Interviewer: What is the target?

Designer: A rhodanese-like domain-containing protein from Cyanophyceae.

Interviewer: And the site? These are the starting sequences.

Target: MSQYADSSVLVDTQWLANHLNDPNVRIIEVDMSLEPYKNAHIPSAVFWNIFTDLLLPDLKMNWDAQAFEKLMARSGITNDTTVIAYGSYPGTGAWIFWLLKVFGHENARVLNGGYQKWKSEACPLLMRRLTLLMRSPAFKTLHFYAKLYLPITTILTHGL

Binder: MKTKEEEKEEIKEILQKIASKSFLDLLFESYKNGSDILKDPDKFQKIEHKFLKYFEEILKILK

Backbone model:
Amino acid sequence: MSQYADSSVLVDTQWLANHLNDPNVRIIEVDMSLEPYKNAHIPSAVFWNIFTDLLLPDLKMNWDAQAFEKLMARSGITNDTTVIAYGSYPGTGAWIFWLLKVFGHENARVLNGGYQKWKSEACPLLMRRLTLLMRSPAFKTLHFYAKLYLPITTILTHGL
Amino acid sequence: MKTKEEEKEEIKEILQKIASKSFLDLLFESYKNGSDILKDPDKFQKIEHKFLKYFEEILKILK
Repeated sequence: MSQYADSSVLVDTQWLANHLNDPNVRIIEVDMSLEPYKNAHIPSAVFWNIFTDLLLPDLKMNWDAQAFEKLMARSGITNDTTVIAYGSYPGTGAWIFWLLKVFGHENARVLNGGYQKWKSEACPLLMRRLTLLMRSPAFKTLHFYAKLYLPITTILTHGL
Repeated sequence: MKTKEEEKEEIKEILQKIASKSFLDLLFESYKNGSDILKDPDKFQKIEHKFLKYFEEILKILK
């Protein structure tokens, strides 16, 4: 796996699974809509919308450094933060790694095998339980319990 | 009259725009057409590594 990419750039799924609570690591899910993220995401991952956070309305890349710095700041990224991005499409992690380097953020790494390998190895996911809660005759009762556990956990695991 | 350093920076900016556009074009095409590579971890990983090598080469071209 290090033949074509610098091995210091790639992180394995087991390494990331063991560092999900590392305050010096920030995981970013990058996709075209919020729905995949809401269905399931790597714990502690913050969501970036390609269209509204990275592109201009004409679908060209937004090269404004101040806009990118604001995006990083609201994601809890400082100069010392190692950023690891993934998305539903192959190449997303590599693309964000490259953007980070272009904008001067050197602490960027790529999840080896991306989101698909993470899922195929049954690594931790924070998952929506909406189907059970919405279809059950006891939906209001289960929804109350989900609000106590899932929304609170989600709020606490999403950075400022 | 542009200096050599100004020409190098302009070329770098052009390459950066081309590289980002190339990824976005493939991402949008994959979204529109659907692809089994999105569900196959081995194919997904191979494509991810090719993009990583591609972007690393772009980072190195002018320095």

Designer: The 63-residue minibinder lays two helices across a target helix bearing Trp95 and Trp98, and over neighboring loops around the target's Tyr89, Pro90 and Gly113. The structures and binding effects, however plausible, are computed rather than measured.

Interviewer: Start with the binder substitution Leu59Lys. How does it change binding?

Designer: It severely erodes predicted binding. Leu59, on the binder's second helix, rests against the target's Trp98 and Lys101, while the variant cannot be placed reliably. Lysine probably sacrifices a hydrophobic contact and brings two positive charges together. Leucine stays.

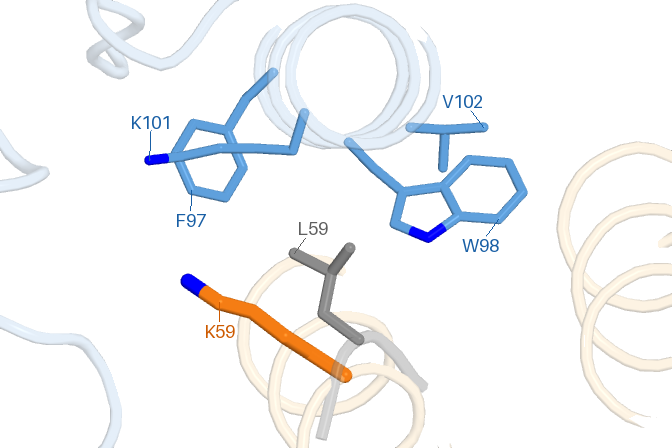
Leu59Lys is overlaid on the earlier pose near target Trp98 and Lys101, with the old side chain gray, the new one orange and target residues blue. Each close-up shows one of several predicted models, with close polar atoms joined by dashes; a bond that most other predictions lack is treated as absent in the text.

Interviewer: Is the Phe23Asn variant going to bind worse?

Designer: Yes, far worse in the prediction. On the first helix, Phe23 covers the target's Gly91, Thr92 and Trp95. With asparagine, no convincing complex emerges, plausibly because a small polar amide cannot replace a broad nonpolar ring. The substitution is dropped.

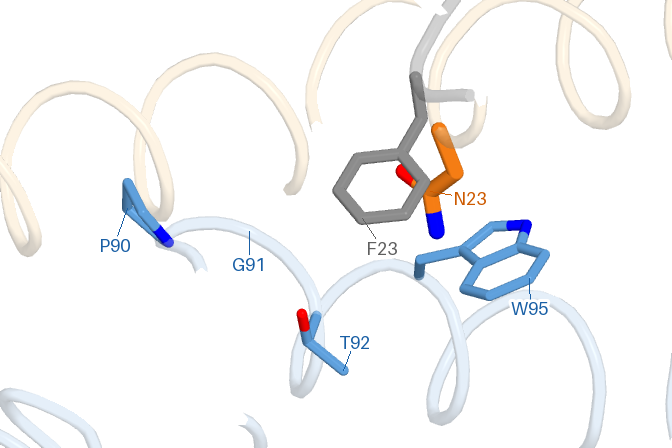
Phe23Asn is overlaid on the earlier pose beside target Gly91, Thr92 and Trp95.

Interviewer: Explain what Gln45His does to binding.

Designer: It leaves predicted binding about unchanged. Gln45, on the second helix, hydrogen-bonds to target Asn112 and lies against Gly113, whereas histidine only grazes Gly113. Binder His49 also loses its bond to Asn112, so these polar contacts seem to contribute little. The parent sequence, meaning the best design so far, keeps glutamine.

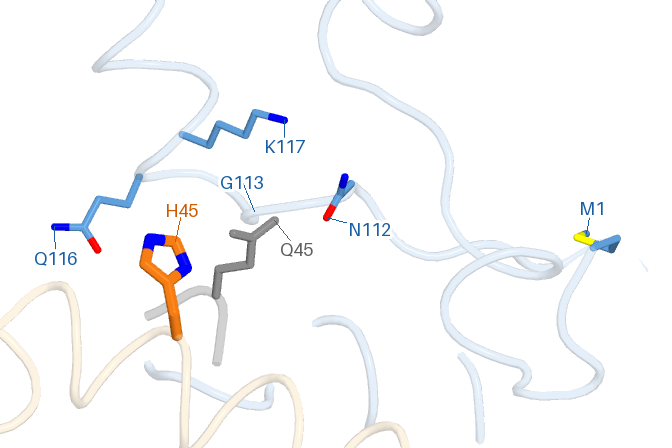
Gln45His is shown with target Asn112 and Gly113.

Interviewer: Would Phe55Gln with Glu56Leu likely compromise the binder's hold?

Designer: Unlikely; the modelled hold stays about the same. On the second helix, Phe55 meets target Ala94, Trp95 and Trp98, and glutamine retains only Trp98. Next door, Leu56 settles against target Phe97, which glutamate merely brushed. That hydrophobic gain may offset the loss, but the step doesn't separate the two. Neither is kept.

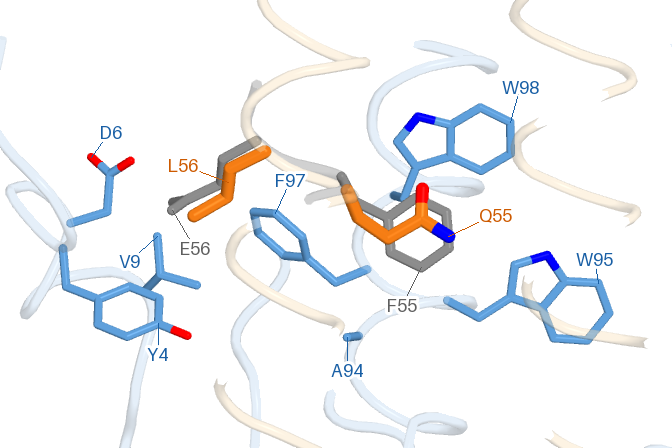
Phe55Gln and Glu56Leu appear with target Ala94, Trp95, Phe97 and Trp98.

Interviewer: Can I order Ser20Pro with Glu56Asp without worrying about losing binding?

Designer: No, binding is predicted to drop. Ser20, on the first helix, touches target Trp63 and Trp98 and hydrogen-bonds to Trp95. Proline makes only glancing contacts, lacks the hydroxyl and tends to distort helices. Asp56 reaches target Tyr4 but sits near the like charge of Asp6. Either substitution could be responsible, and both are discarded.

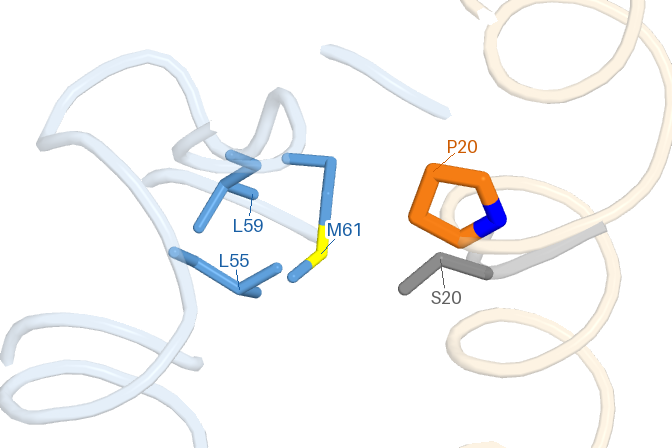
Ser20Pro is shown near target Leu55, Leu59 and Met61, with the old binder overlaid on the new pose.

Interviewer: Briefly, how do Leu38Trp, Glu48Thr, His49Gly and Leu59Tyr together change binding?

Designer: They sharply erode predicted binding, leaving no dependable pose. In the parent sequence, Leu38 lies against target Tyr89 and Pro90, Glu48 bonds to the backbone of target Gly91, Gly93 and Ala94, and His49 bonds to target Asn112. Threonine may be too short to reach that backbone, glycine may loosen the helix, and the larger rings at 38 and 59 may fit poorly. None carries forward.

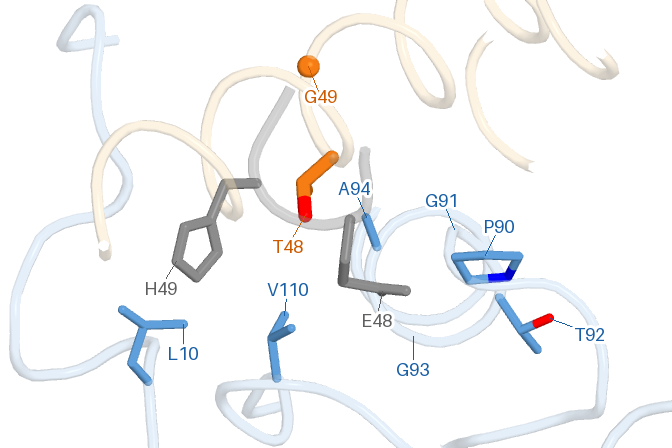
Glu48Thr and His49Gly are shown with target Leu10, Gly91, Gly93 and Ala94.

Interviewer: Is Phe55Trp going to bind worse?

Designer: Yes, it is predicted to be much worse. Phenylalanine's contacts with target Ala94, Trp95 and Trp98 give way to an uncertain placement. Since glutamine is tolerated here alongside Glu56Leu, the likelier problem is tryptophan's bulk. The parent sequence stands.

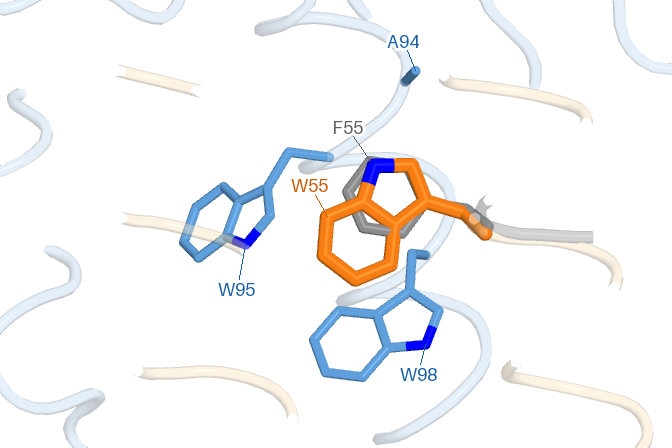
Phe55Trp appears among target Ala94, Trp95 and Trp98.

Interviewer: What does Ser20Thr do to binding?

Designer: It enhances predicted binding. Threonine contacts target Met61 in place of serine's tryptophan contacts, and binder Phe23 and Leu27 both gain target Ile50. The extra methyl group may favor a snugger seating on this nonpolar surface, even though the hydrogen bond to Trp95 disappears. Thr20 joins the parent sequence.

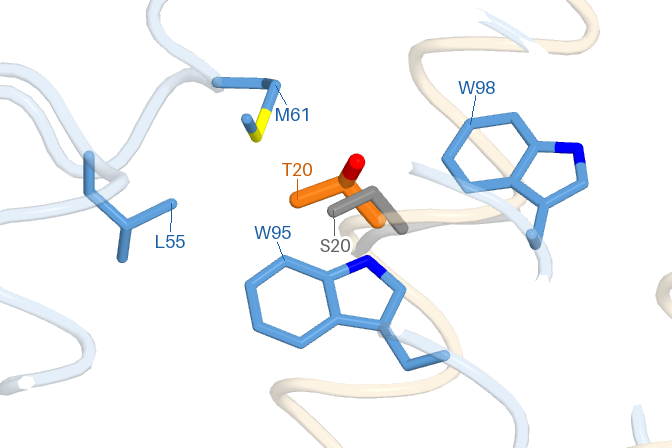
Ser20Thr is shown near target Met61, Trp95 and Trp98, with the old binder overlaid on the new pose.

Interviewer: Would Tyr31Val compromise the hold?

Designer: Probably not; the computed hold is much the same. Both side chains, on the first helix, touch target Met32 and Tyr89, suggesting that a smaller hydrophobic group suffices. With no clear gain, tyrosine remains.

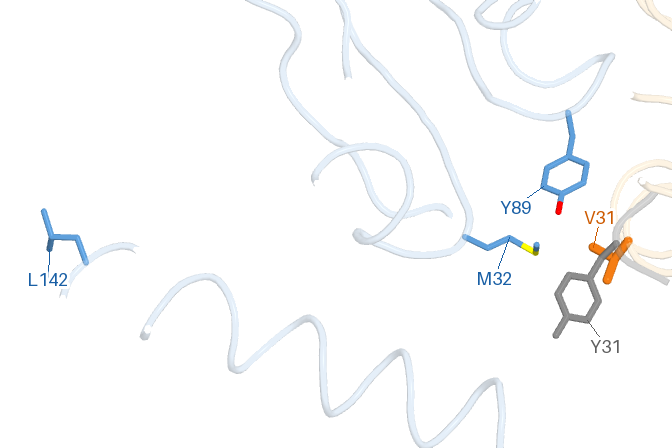
Tyr31Val is shown beside target Met32 and Tyr89.

Interviewer: Can I order Ala19Gly with Phe55Leu without fear of losing binding?

Designer: Yes, binding is expected to improve. Ala19, on the first helix, rests on target Trp98, which glycine only skims. Binder Leu55 keeps target Ala94 and Trp98 but gives up Trp95, while Thr20 now touches and hydrogen-bonds to that tryptophan. Trimming these side chains may let the helices settle more comfortably, though neither substitution can take the credit alone. Both are kept.

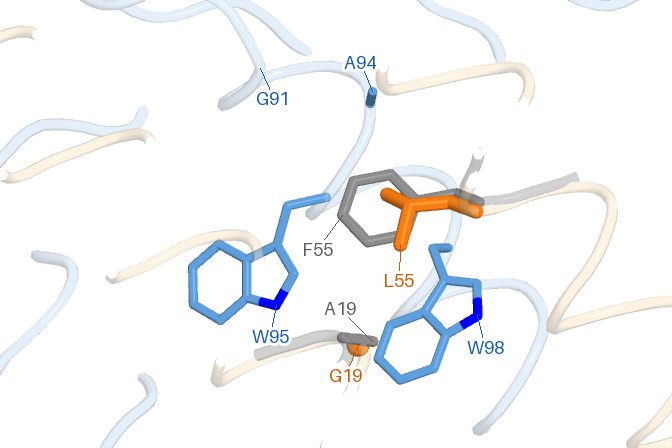
Phe55Leu and Ala19Gly appear with target Ala94, Trp95 and Trp98.

Interviewer: How does the combination of Gln16Lys, Gln45Met, Glu48Gln and Ile58Leu change binding?

Designer: It boosts predicted binding. On the first helix, Lys16 keeps target Trp63 and adds Val102. On the second, Met45 trades the bond to target Asn112 for contact with Lys117, retaining Gly113. Position 48 switches its backbone hydrogen bonds from target Gly91 and Ala94 to Leu111 and Gly113, and Leu58 largely withdraws from target Trp98.

Unlike glutamate, glutamine can donate hydrogen bonds as well as accept them, and it is less costly to bury, which may suit this loop. The individual contributions are unresolved, and all four enter the parent sequence.

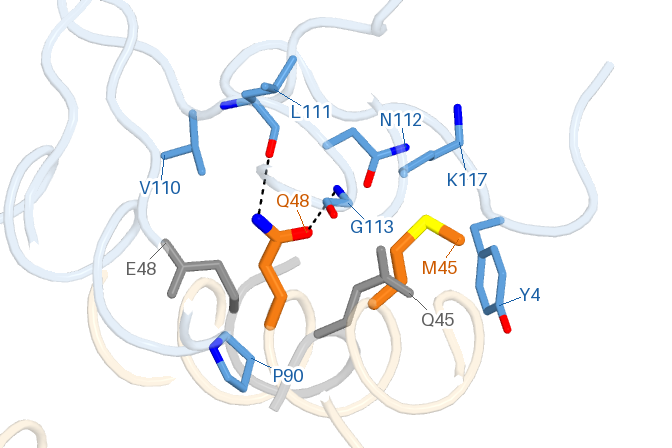
Glu48Gln and Gln45Met are shown with target Pro90, Leu111, Gly113 and Lys117.

Interviewer: Is a variant with Tyr31Val and Phe44Tyr going to bind worse?

Designer: No, about equally, by prediction. Val31 again preserves contact with target Met32 and Tyr89. On the second helix, Tyr44 covers the same target loops as phenylalanine and adds hydrogen bonds to the backbone of Gly87 and Tyr89. Those bonds may only repay the cost of stripping water from the hydroxyl. Neither substitution is adopted.

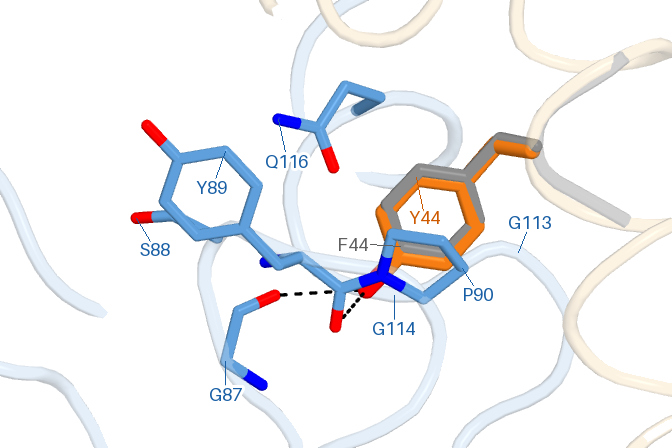
Phe44Tyr appears with target Gly87, Tyr89, Pro90 and Gly114.

Interviewer: Explain what Lys16Met, Phe23Asn, Asp42Met and Leu55Gly do together.

Designer: They greatly impair predicted binding, and the complex becomes poorly defined. Phe23Asn, already damaging alone, removes the ring lying on target Ile50, Gly91, Thr92 and Trp95. Glycine at 55 also removes the side chain facing target Ala94 and Trp98. The methionines are harder to judge: Lys16 touches target Trp63 and Val102, while Asp42 has no consistent partner. The parent sequence is retained.

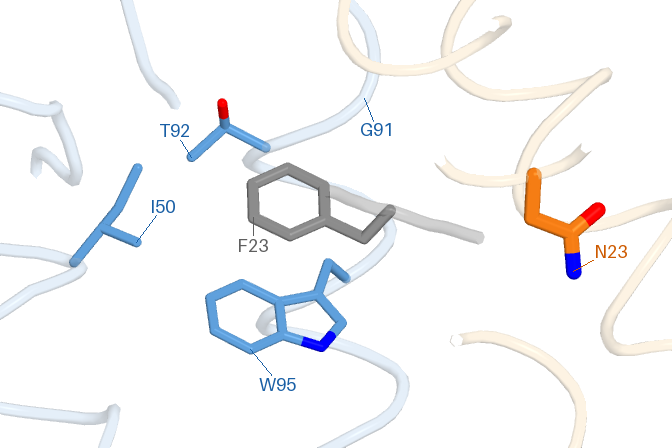
Phe23Asn is overlaid on the earlier pose among target Ile50, Gly91, Thr92 and Trp95.

Interviewer: Would Leu27Ile, Tyr31Ile, Phe44Val and Gln48Met compromise the hold?

Designer: Yes, the predicted hold is far weaker, with no trustworthy placement. Leu27 and Tyr31 ordinarily meet target Met32 and Tyr89, and isoleucine at least keeps them hydrophobic. I suspect the other two more: valine is probably too small to span target Pro90 and Gly114 as Phe44 does, and methionine cannot reproduce Gln48's bonds to the target backbone. The whole set is dropped.

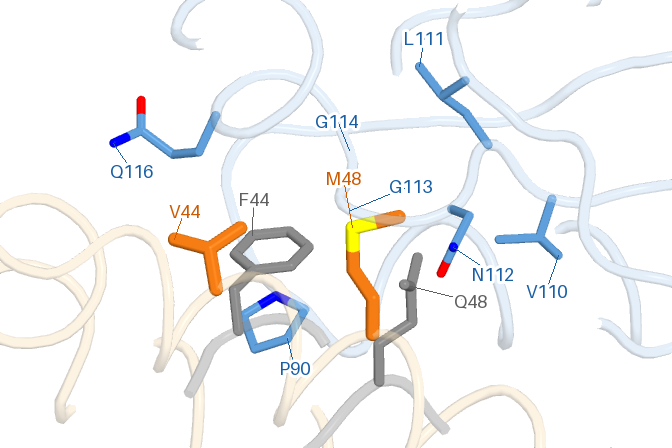
Phe44Val and Gln48Met are overlaid on the earlier pose near target Pro90, Leu111, Gly113 and Gly114.

Interviewer: Can I order Lys16Glu, Phe23Ile, Lys39Arg and Leu59Tyr together without losing binding?

Designer: No, binding is expected to fall steeply, and no clear pose remains. Isoleucine may not cover target Gly91 and Trp95 as Phe23 does, and tyrosine may crowd binder Leu59's place against target Phe97, Trp98 and Lys101. Position 16 also reverses charge beside target Trp63, whereas Lys39, which hardly reaches target Gln116, changes conservatively. No single cause is isolated, and nothing is kept.

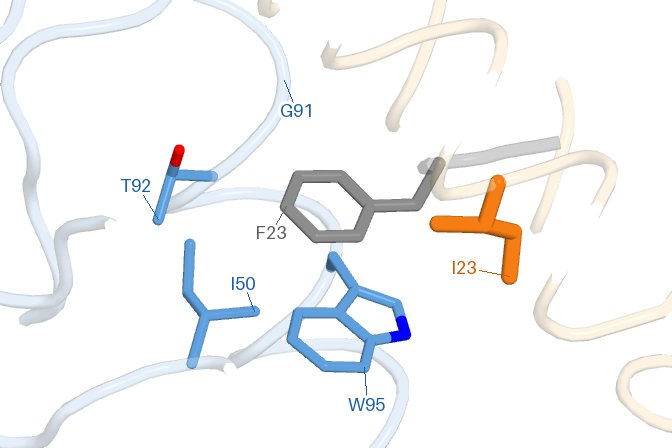
Phe23Ile is overlaid on the earlier pose beside target Ile50, Gly91, Thr92 and Trp95.

Interviewer: How do Leu27Pro, Lys32Arg, Leu38Phe and Leu58Lys change binding?

Designer: They badly erode predicted binding, leaving the binder's position unresolved. Proline is the leading suspect, since it could kink the first helix where Leu27 meets target Met32 and Tyr89. Lys32 has no regular contact, and Leu38 and Leu58 only brush the target, though their replacements could still contribute. The parent sequence stays.

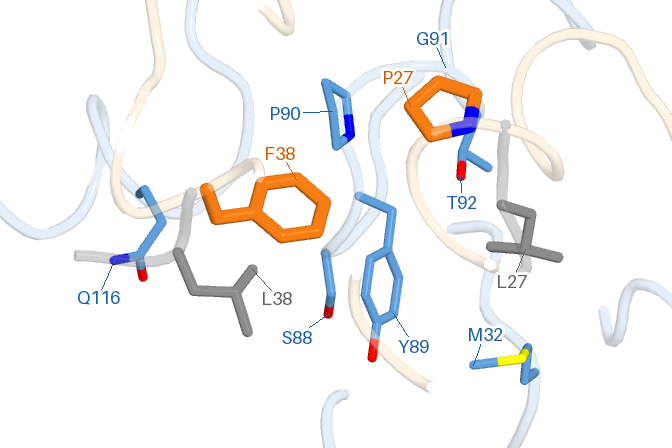
Leu38Phe and Leu27Pro are overlaid on the earlier pose near target Met32, Ser88, Tyr89 and Gln116.

Interviewer: Which design comes out best overall?

Designer: The one carrying Gln16Lys, Ala19Gly, Ser20Thr, Gln45Met, Glu48Gln, Phe55Leu and Ile58Leu. Its interface is modelled with confidence, and its predicted binding is far better than the starting design's.

Final sequence: MKTKEEEKEEIKEILKKIGTKSFLDLLFESYKNGSDILKDPDKFMKIQHKFLKYLEELLKILK

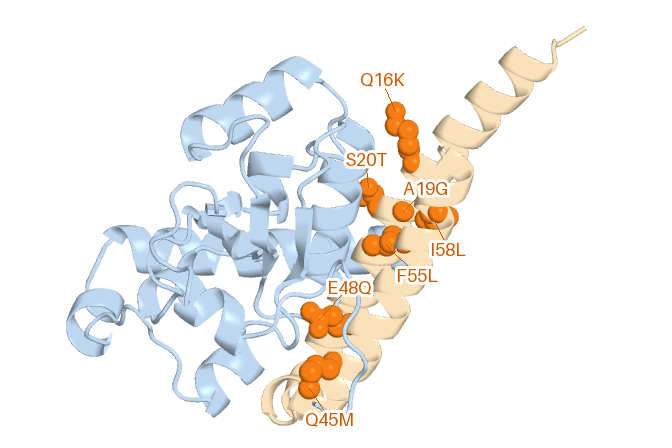
The final complex shows the target in pale blue and the binder in pale orange, with side chains that differ from the start as orange spheres.

Interviewer: So what does this target want from a binder?

Designer: The predictions favor well-fitted hydrophobic side chains along the target's Trp95 and Trp98 helix. The clearest cases are the binder's aromatic Phe23 and aliphatic Leu59, with threonine preferred over serine at 20. From combined steps, they favor leucine at binder position 55 paired with Gly19, and Gln48 bonding to the target backbone, accompanied by Lys16, Met45 and Leu58.

Around target Tyr89 and Pro90, the favored designs keep binder Leu27 and an aromatic ring at 44, while 31 accepts tyrosine or valine. Extra hydrogen bonds do not guarantee a predicted gain. The predictions argue against asparagine at 23, lysine at 59 and tryptophan at 55, and, less certainly, against proline within the first helix.